The target is a NIPSNAP domain-containing protein from Gammaproteobacteria. The site in question spans a helical stretch, a loop and the strand that follows, and the binder is a 119-residue nanobody.

Target sequence: MATYHLRRYFLASDDATIAYLDIWHAHVASLAALNIATEGFFTVAERPREIVALLRFAEGANPEQAICDYMASPGFTQDMVGFDMTQIKHVEVQTLSPSVGSPLT

Starting binder: QLQLVETGGGLVKPGGSLRLSCVVSGFTLLPFNMAWVRQAPGKELEWVSSIYPALGQTYYEDSVKGRFTISTDNAKNTLYLQMSSLKPEDTAVYYCARGSYFGPDLEYWGQGTQVTVSS

Modelled complex:
């Protein structure tokens, strides 16, 4: 079974949220190059400055190391060109394991 | 075990310079938000500067812009703060801190190094 991250990004402004949501289109491909699948990225109706992403790691991968490798990669760097990192106020991450019978494995 | 160890503090006259170093172990700097934060006697913590080494982005509190430079040497796993044109109001304990590997929140802190700017 694979390991998943549920990632919540809290942005400082509406404009930063729009910009970071657009960056997530590029992140899908750059993450995939590092063998990290994006199951989805989402807006949150009740919290318009929050972006949620669900990531799937390869079986046997260490998610912390995989994210560190990704954030050091040229793909991540290129995706983030021109984005002011101070606009990401807070990030929460939960590590998930599929339960028996869950559609995601 | 994660460790952040600051060195390079000391007593310096106004207008002088110091270079602070933070040697880290248990992780590599490159993917992280790294920061310097200071605390003057009887004052709250004050963010000074941040760097995102993988992105080449640096950020400074207004009062230190043009006087302080944050940098890293990734091969030595070391964060630096070059301080010049020092003023008495720069007197503080300076802490090195690391953000989470997934965000900007400062999670791990060094024990600090004292900088005293005095005639």
């Amino acid at each position: 079974m694979a390991t998943y991250h549920l990632r919540r990004y809290f942005l400082a402004s509406d404009d930063a949220t729009i910009a970071y949501l657009d960056i997530w289109h590029a992140h899908v491909a750059s993450l995939a190059a590092l063998n990290i699948a994006t199951e989805g990225f989402f807006t949150v109706a009740e919290r318009p400055r929050e972006i949620v992403a669900l990531l799937r790691f390869a079986e046997g991968a260490n998610p912390e190391q995989a994210i560190c490798d990704y954030m050091a990669s040229p793909g991540f760097t290129q995706d983030m060109v021109g984005f002011d990192m101070t606009q990401i106020k807070h990030v929460e991450v939960q590590t998930l394991s599929p339960s028996v019978g869950s559609p995601l494995t | 075990q994660l460790q952040l160890v600051e060195t390079g503090g000391g007593l310096v006259k106004p207008g002088g310079s110091l270079r602070l170093s933070c040697v880290v172990s248990g992780f590599t700097l490159l993917p992280f938000n790294m920061a310097w934060v200071r605390q003057a006697p009887g004052k709250e913590l004050e963010w000074v500067s941040s760097i995102y080494p993988a992105l080449g982005q640096t950020y400074y509190e207004d009062s230190v812009k043009g006087r302080f430079t944050i940098s890293t040497d990734n091969a030595k796993n070391t964060l630096y703060l070059q301080m010049s044109s020092l003023k008495p109001e720069d007197t503080a304990v300076y802490y090195c801190a690391r953000g989470s590997y997934f965000g900007p929140d400062l999670e791990y802190w060094g024990q600090g190094t004292q900088v005293t700017v005095s005639s």

Every structure and outcome described here comes from computation, not from experiment. Residues are numbered sequentially along each chain, not by an antibody scheme. On the target, the helical part includes C68, M71 and F76, the middle of the site holds M85 and I88, and the strand carries K89, H90 and V91. Each candidate changes the running best, which at first is the starting binder.

## Candidate 1: Y52I

Y52I appears strongly detrimental to predicted binding. The CDR2 tyrosine rests against target M85, and with isoleucine there the binder has no reliable pose. The smaller, branched side chain may be a poor substitute for the ring.

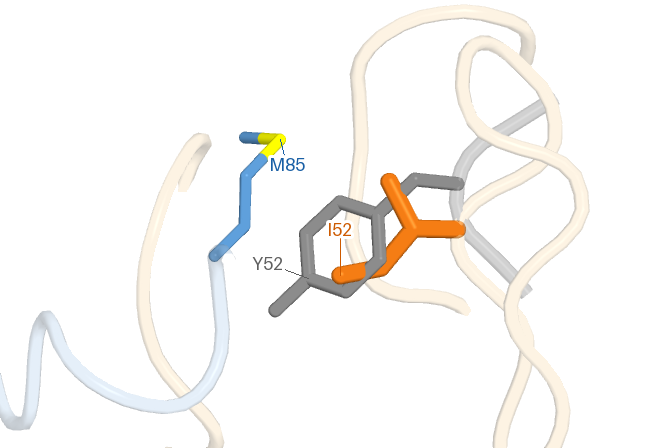
Y52I beside target M85, with the old side chain in gray, the new one in orange and the target's residues in blue. These views use one predicted model apiece and draw its polar contacts as dashes; the text goes by what most predictions agree on, which may be fewer bonds.

## Candidate 2: F102L

Compared with the running best, F102L produces looser predicted binding. In CDR3, the phenylalanine lies against target V93, whereas leucine sits among target Y9, M71, F76, M85 and I88. Meanwhile binder P31, L55 and D105 lose their packing against target C68, F76 and H90, respectively, which may outweigh the gain.

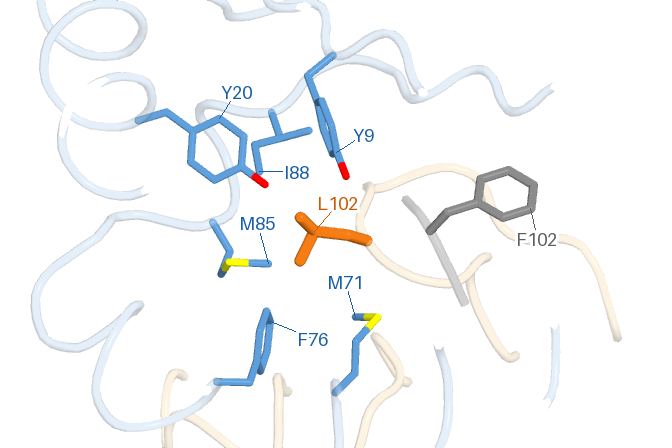
F102L among target Y9, M71, F76, M85 and I88, with the old binder laid onto the new pose.

## Candidate 3: L55N and P104S

If L55N and P104S are introduced, binding is predicted to improve. In CDR2, asparagine only grazes the target where leucine presses against F76, T77, M80 and M85. In CDR3, proline's packing against target I88, K89 and H90 gives way to hydrogen bonds: serine's side chain bonds to the backbone of target T86 and I88, and its own backbone pairs with that of I88 and K89.

Proline has neither a hydroxyl nor a backbone NH, so these bonds are a plausible source of the gain, though the two changes are not separated. Contacts also shift elsewhere, with binder L30 replacing F32 against target C68 and binder A54 replacing P31 against target M71. Both changes are carried forward.

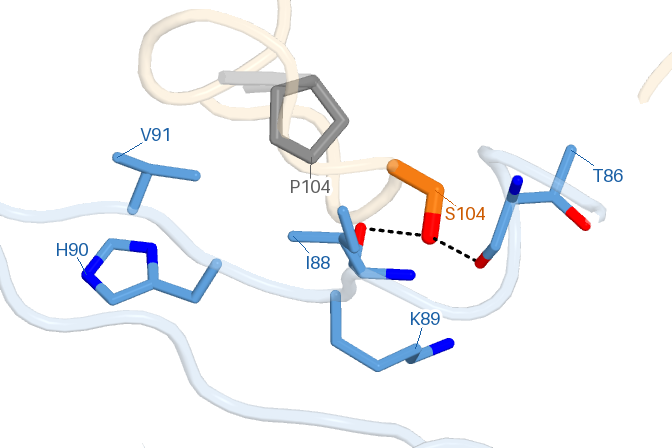
P104S alongside target T86, I88, K89, H90 and V91.

## Candidate 4: L29I and P31I

Once L29I and P31I are made, the binder is expected to grip the target more tightly than the running best does. In CDR1, position 29 has no lasting target contact before or after. At 31, proline touches only target C68, while isoleucine also reaches I67 and M71. Fuller cover of this hydrophobic helix face probably helps, although an indirect effect of L29I remains possible. Both changes are kept.

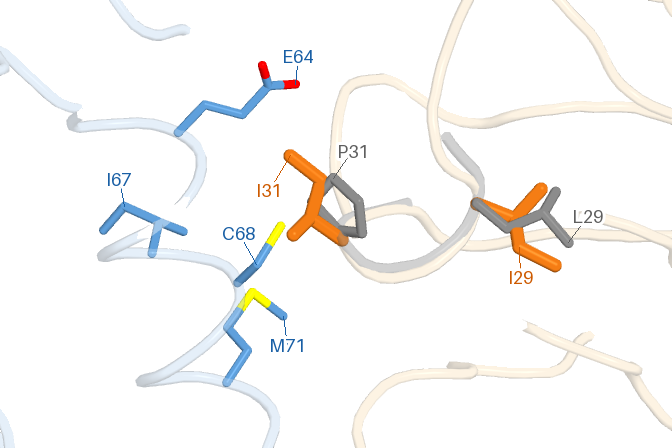
P31I and L29I with target E64, I67, C68 and M71.

## Candidate 5: S100I

S100I appears detrimental to predicted binding. In the running best, this CDR3 serine lies against target H90 and hydrogen-bonds both to it and to the backbone of target V91. Isoleucine keeps the packing but has no hydroxyl to make either bond, which likely explains the loss.

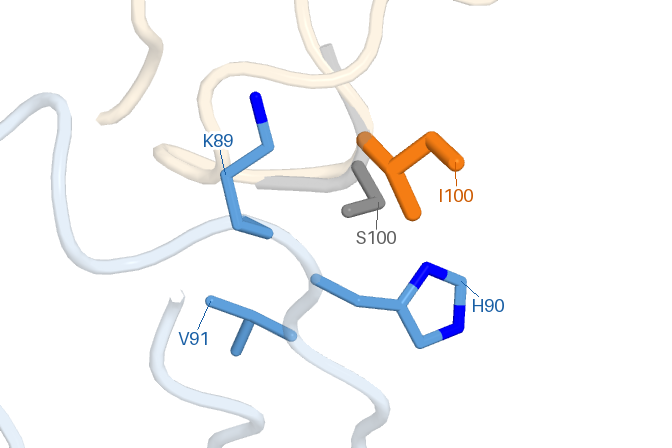
S100I near target K89, H90 and V91.

## Candidate 6: T28I and S104L

Together, T28I and S104L produce much looser predicted binding than the running best, and the binder cannot be placed with confidence. Binder T28 only brushes target E64 and C68, whereas S104 bonds to the target's backbone. Losing the serine hydroxyl is the likelier cause, but neither change is tested alone.

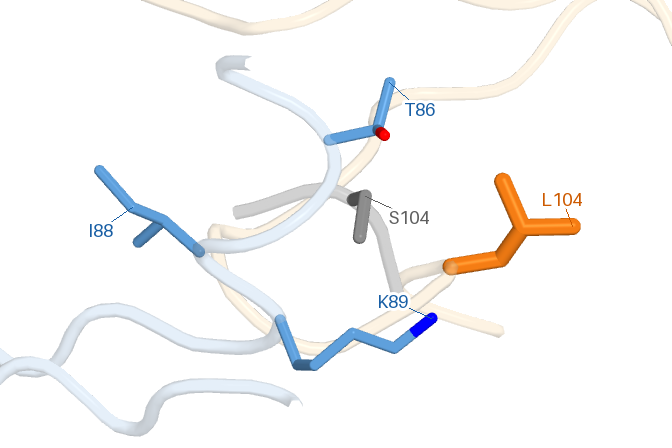
S104L near target T86, I88 and K89, with the variant laid onto the earlier pose.

## Candidate 7: N55W and G103W

If N55W and G103W are introduced, binding is predicted to weaken sharply. Binder N55 lightly touches target F76, T77 and M85, and binder G103 skims target I88 through V91. With two tryptophans, no dependable pose emerges. Light contact need not mean spare room, and either ring may be too bulky.

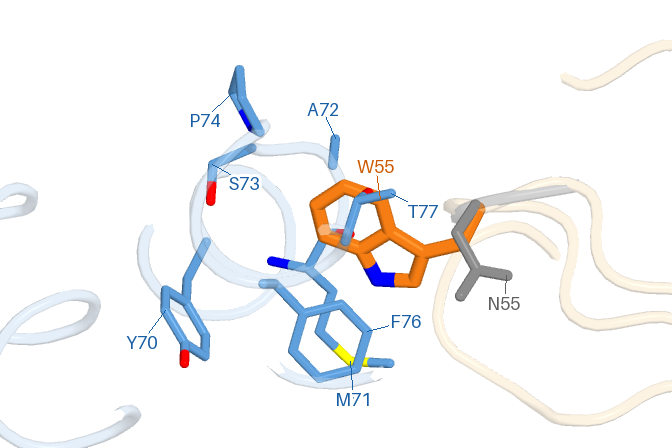
N55W overlaid on the earlier pose, near target M71, A72, F76 and T77.

## Candidate 8: D105S

Once D105S is made, the binder is expected to hold the target more loosely. The CDR3 aspartate pairs backbone to backbone with target K89, packs against it and forms a salt bridge with it. Serine keeps the pairing and adds a hydrogen bond to the lysine's backbone, but gives up the packing and the salt bridge. Either loss could matter.

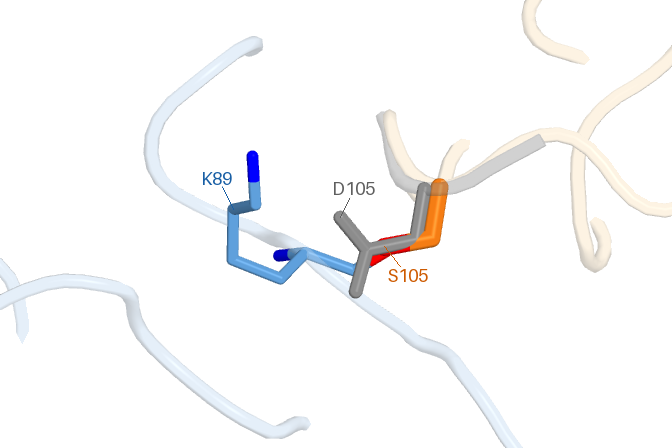
D105S beside target K89.

## Candidate 9: S100M and Y101M

S100M with Y101M appears highly detrimental to predicted binding. Binder S100 bonds to target H90 and V91, and binder Y101 now lies across target V91 and V93. The methionine pair leaves the pose uncertain, perhaps because it removes both a hydroxyl and a flat ring that hold CDR3 along the strand.

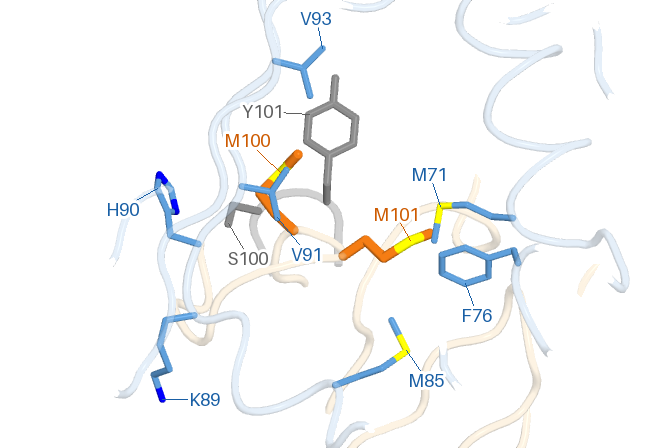
S100M and Y101M overlaid on the earlier pose, with target residues including H90, V91 and V93.

## Candidate 10: S100L and S104L

Against the running best, S100L and S104L produce far looser predicted binding, with no trustworthy pose. The serines hydrogen-bond to target H90 and to the backbone of target T86, I88 and V91. Leucine side chains cannot make these bonds and may also crowd the strand, though each change's share is unknown.

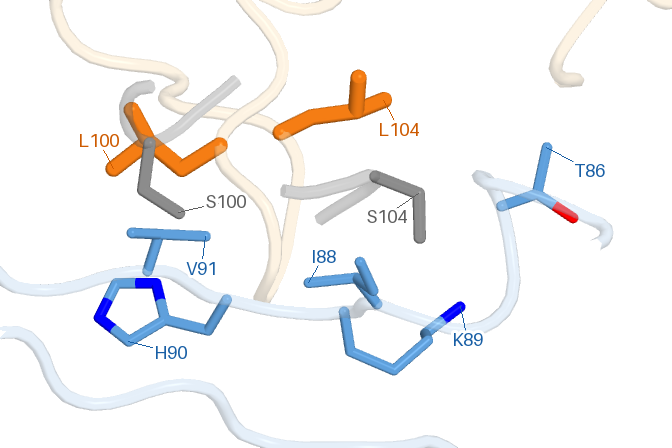
S100L and S104L overlaid on the earlier pose, along target T86, I88, K89, H90 and V91.

## Candidate 11: Y52I

If Y52I is introduced into the present running best, binding is predicted to weaken. This time a pose holds, and isoleucine touches target M85 as tyrosine does. However, binder Y59 loses its hydrogen bond to the M85 backbone, while binder E107 gains one to target H90. The ring at 52 may help seat the rest of CDR2.

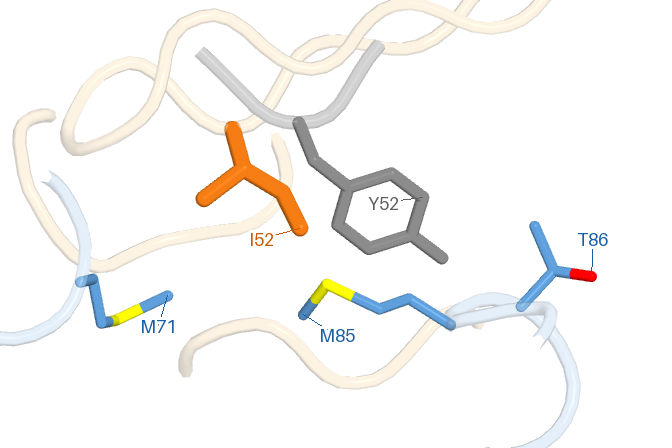
Y52I with target M71, M85 and T86.

## Candidate 12: I31Y and Y52N

Once I31Y and Y52N are made, the predicted grip is far looser than that of the running best. Binder I31 covers target I67, C68 and M71, and binder Y52 meets target M85, but the variant finds no convincing position. Tyrosine may be too large for the helix face, asparagine too small and polar for the methionine, or both.

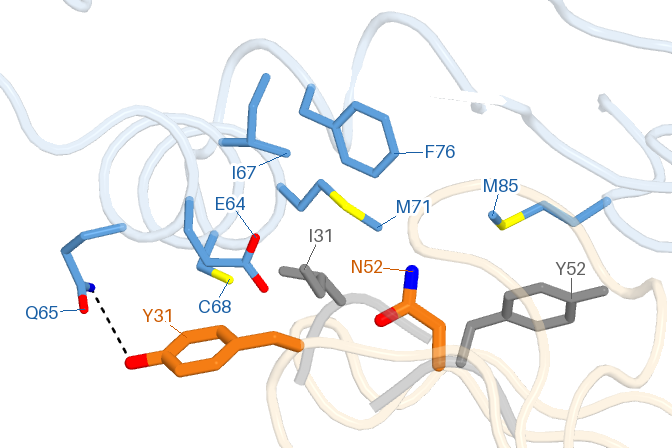
I31Y and Y52N with target residues including I67, C68, M71 and M85.

## Candidate 13: I31P and S104P

Restoring both prolines, through I31P and S104P, appears severely detrimental to predicted binding, and no reliable pose remains. The pair removes the isoleucine covering the target's helix and the serine bonded to target T86, I88 and K89. This suggests that at least one of them matters greatly, without showing which.

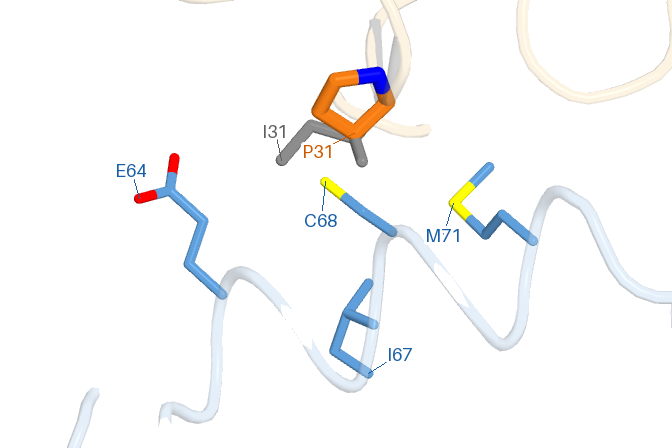
I31P overlaid on the earlier pose, near target E64, I67, C68 and M71.

## Candidate 14: F102L

F102L, compared with the present running best, produces tighter predicted binding. By now the phenylalanine already sits among target Y9, M71, M85, I88 and V91. Leucine keeps M71, M85 and I88 and trades Y9 and V91 for F76. Binder A54, N55 and Y59 also gain packing against target F76, T77 and M85, respectively.

The smaller side chain may let CDR2 settle closer. In candidate 2, the same change moves position 102 to a different patch and costs contacts elsewhere, so its value seems to depend on the surrounding loops. F102L is carried forward.

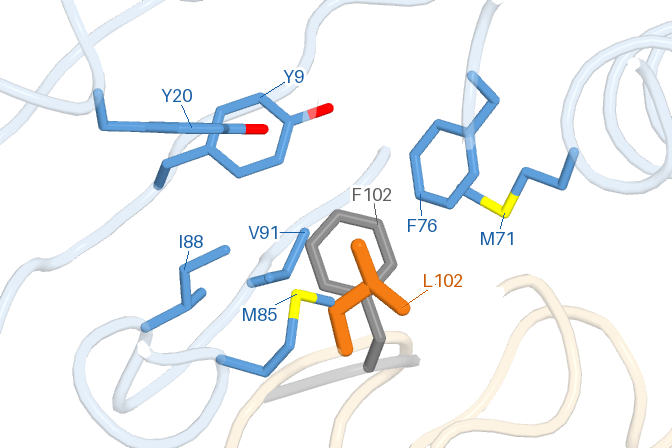
F102L among target Y9, M71, F76, M85, I88 and V91.

## Candidate 15: L102R and G103F

If L102R and G103F are introduced, binding is expected to weaken greatly, and the binder's position becomes uncertain. Arginine would bring a charge into leucine's hydrophobic pocket of target M71, F76, M85 and I88. Phenylalanine would add bulk where glycine skims the target's strand. Either could be responsible.

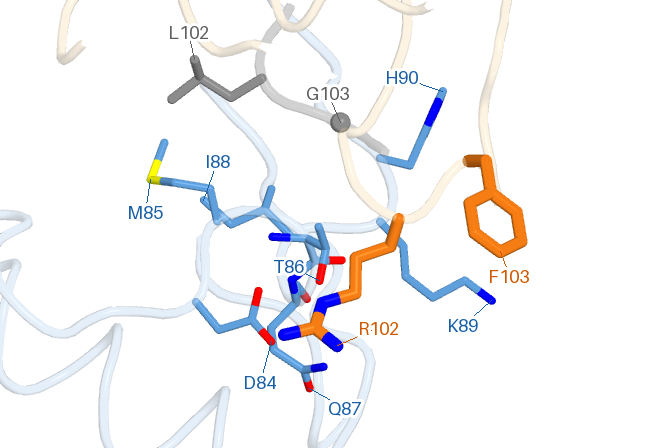
L102R and G103F overlaid on the earlier pose, along target D84 through H90.

## Candidate 16: Y52F and D105N

Once Y52F and D105N are made, the binder is predicted to grip much more loosely. Yet F52 still meets target M85, and N105 keeps the backbone pairing and packing with target K89. Only the contact between binder A54 and target F76 disappears. The contacts do not explain so large a drop.

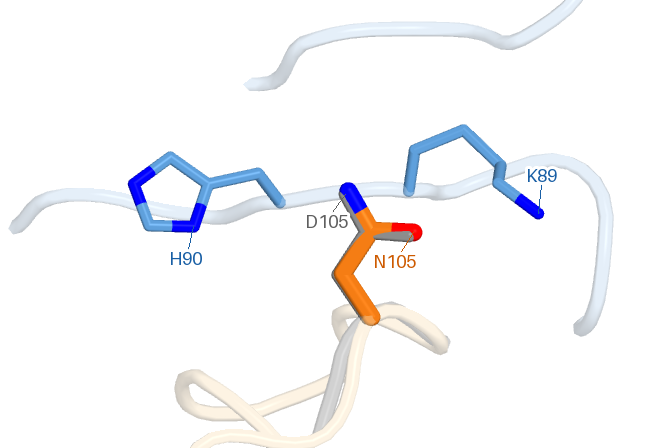
D105N beside target K89 and H90.

## Candidate 17: D105V

D105V appears inconsequential for predicted binding, so the running best keeps its aspartate. Valine preserves both the backbone pairing and the packing with target K89, and the aspartate shows no salt bridge in this running best. Alongside D105S, this suggests that packing matters more here than charge. It also points toward Y52F in candidate 16, without clearing D105N.

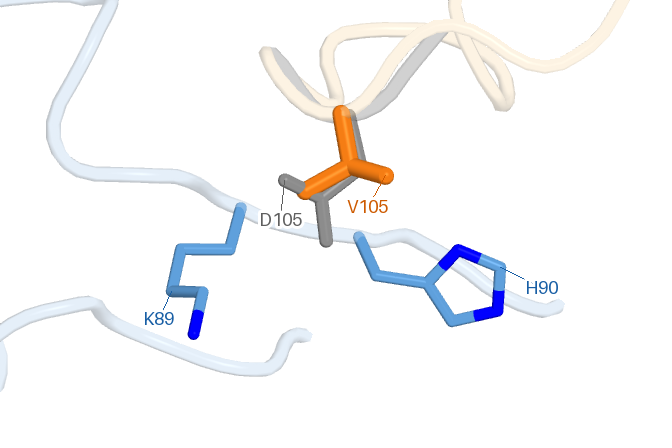
D105V beside target K89 and H90.

## Candidate 18: T28V and N55G

Relative to the running best, T28V and N55G produce looser predicted binding. Valine settles against target C68, which threonine only brushes, while glycine loses asparagine's contact with target T77. That loss, or a more flexible CDR2, may be the cost, though T28V could also contribute.

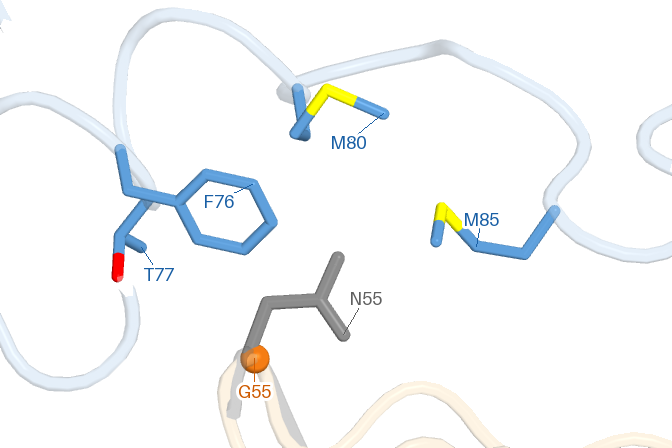
N55G near target F76, T77, M80 and M85.

## Candidate 19: S100L

If S100L is introduced alone, binding is predicted to weaken drastically, and the binder has no well-defined pose. Leucine cannot reproduce serine's hydrogen bonds to target H90 and the V91 backbone. Every candidate with a larger, nonpolar residue at 100 fares worse, which suggests that the position needs a small hydrogen-bonding side chain.

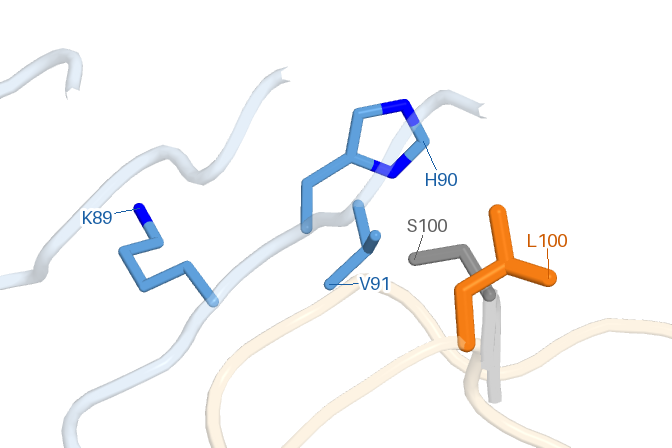
S100L overlaid on the earlier pose, near target K89, H90 and V91.

## The final design and what the target asks for

The overall best is candidate 14, which carries L29I, P31I, L55N, F102L and P104S. It is predicted to bind far better than the starting binder, and its interface is modelled with confidence.

Final binder: QLQLVETGGGLVKPGGSLRLSCVVSGFTILIFNMAWVRQAPGKELEWVSSIYPANGQTYYEDSVKGRFTISTDNAKNTLYLQMSSLKPEDTAVYYCARGSYLGSDLEYWGQGTQVTVSS

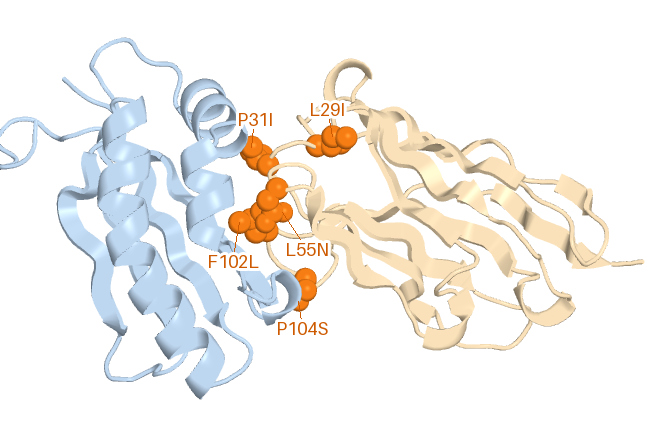
The whole final complex, with the target in pale blue, the binder in pale orange and the side chains that differ from the start as orange spheres.

The predictions favor a binder that meets the target's helical side with hydrophobic packing and its loop and strand with hydrogen bonds. For packing, they favor isoleucine at binder position 31, against target I67, C68 and M71, and leucine at 102, in the pocket of target M71, F76, M85 and I88, once the other retained changes are in place. In CDR2, they favor keeping tyrosine at 52, which joins binder Q57 and Y59 around target M85, while binder A54 and N55 lie against the helical stretch.

Along the loop and strand, they favor serines at binder positions 100 and 104, the first bonding to target H90 and V91 and the second to the backbone of target T86, I88 and K89. Position 105 accepts aspartate or valine, both of which pack against target K89.

The predictions argue most directly against bulky nonpolar residues at binder position 100, isoleucine at 52 and serine at 105. On the weaker evidence of paired changes, they also disfavor proline or tyrosine at 31, phenylalanine or asparagine at 52, glycine or tryptophan at 55, arginine at 102, an aromatic ring in place of G103, and proline or leucine at 104.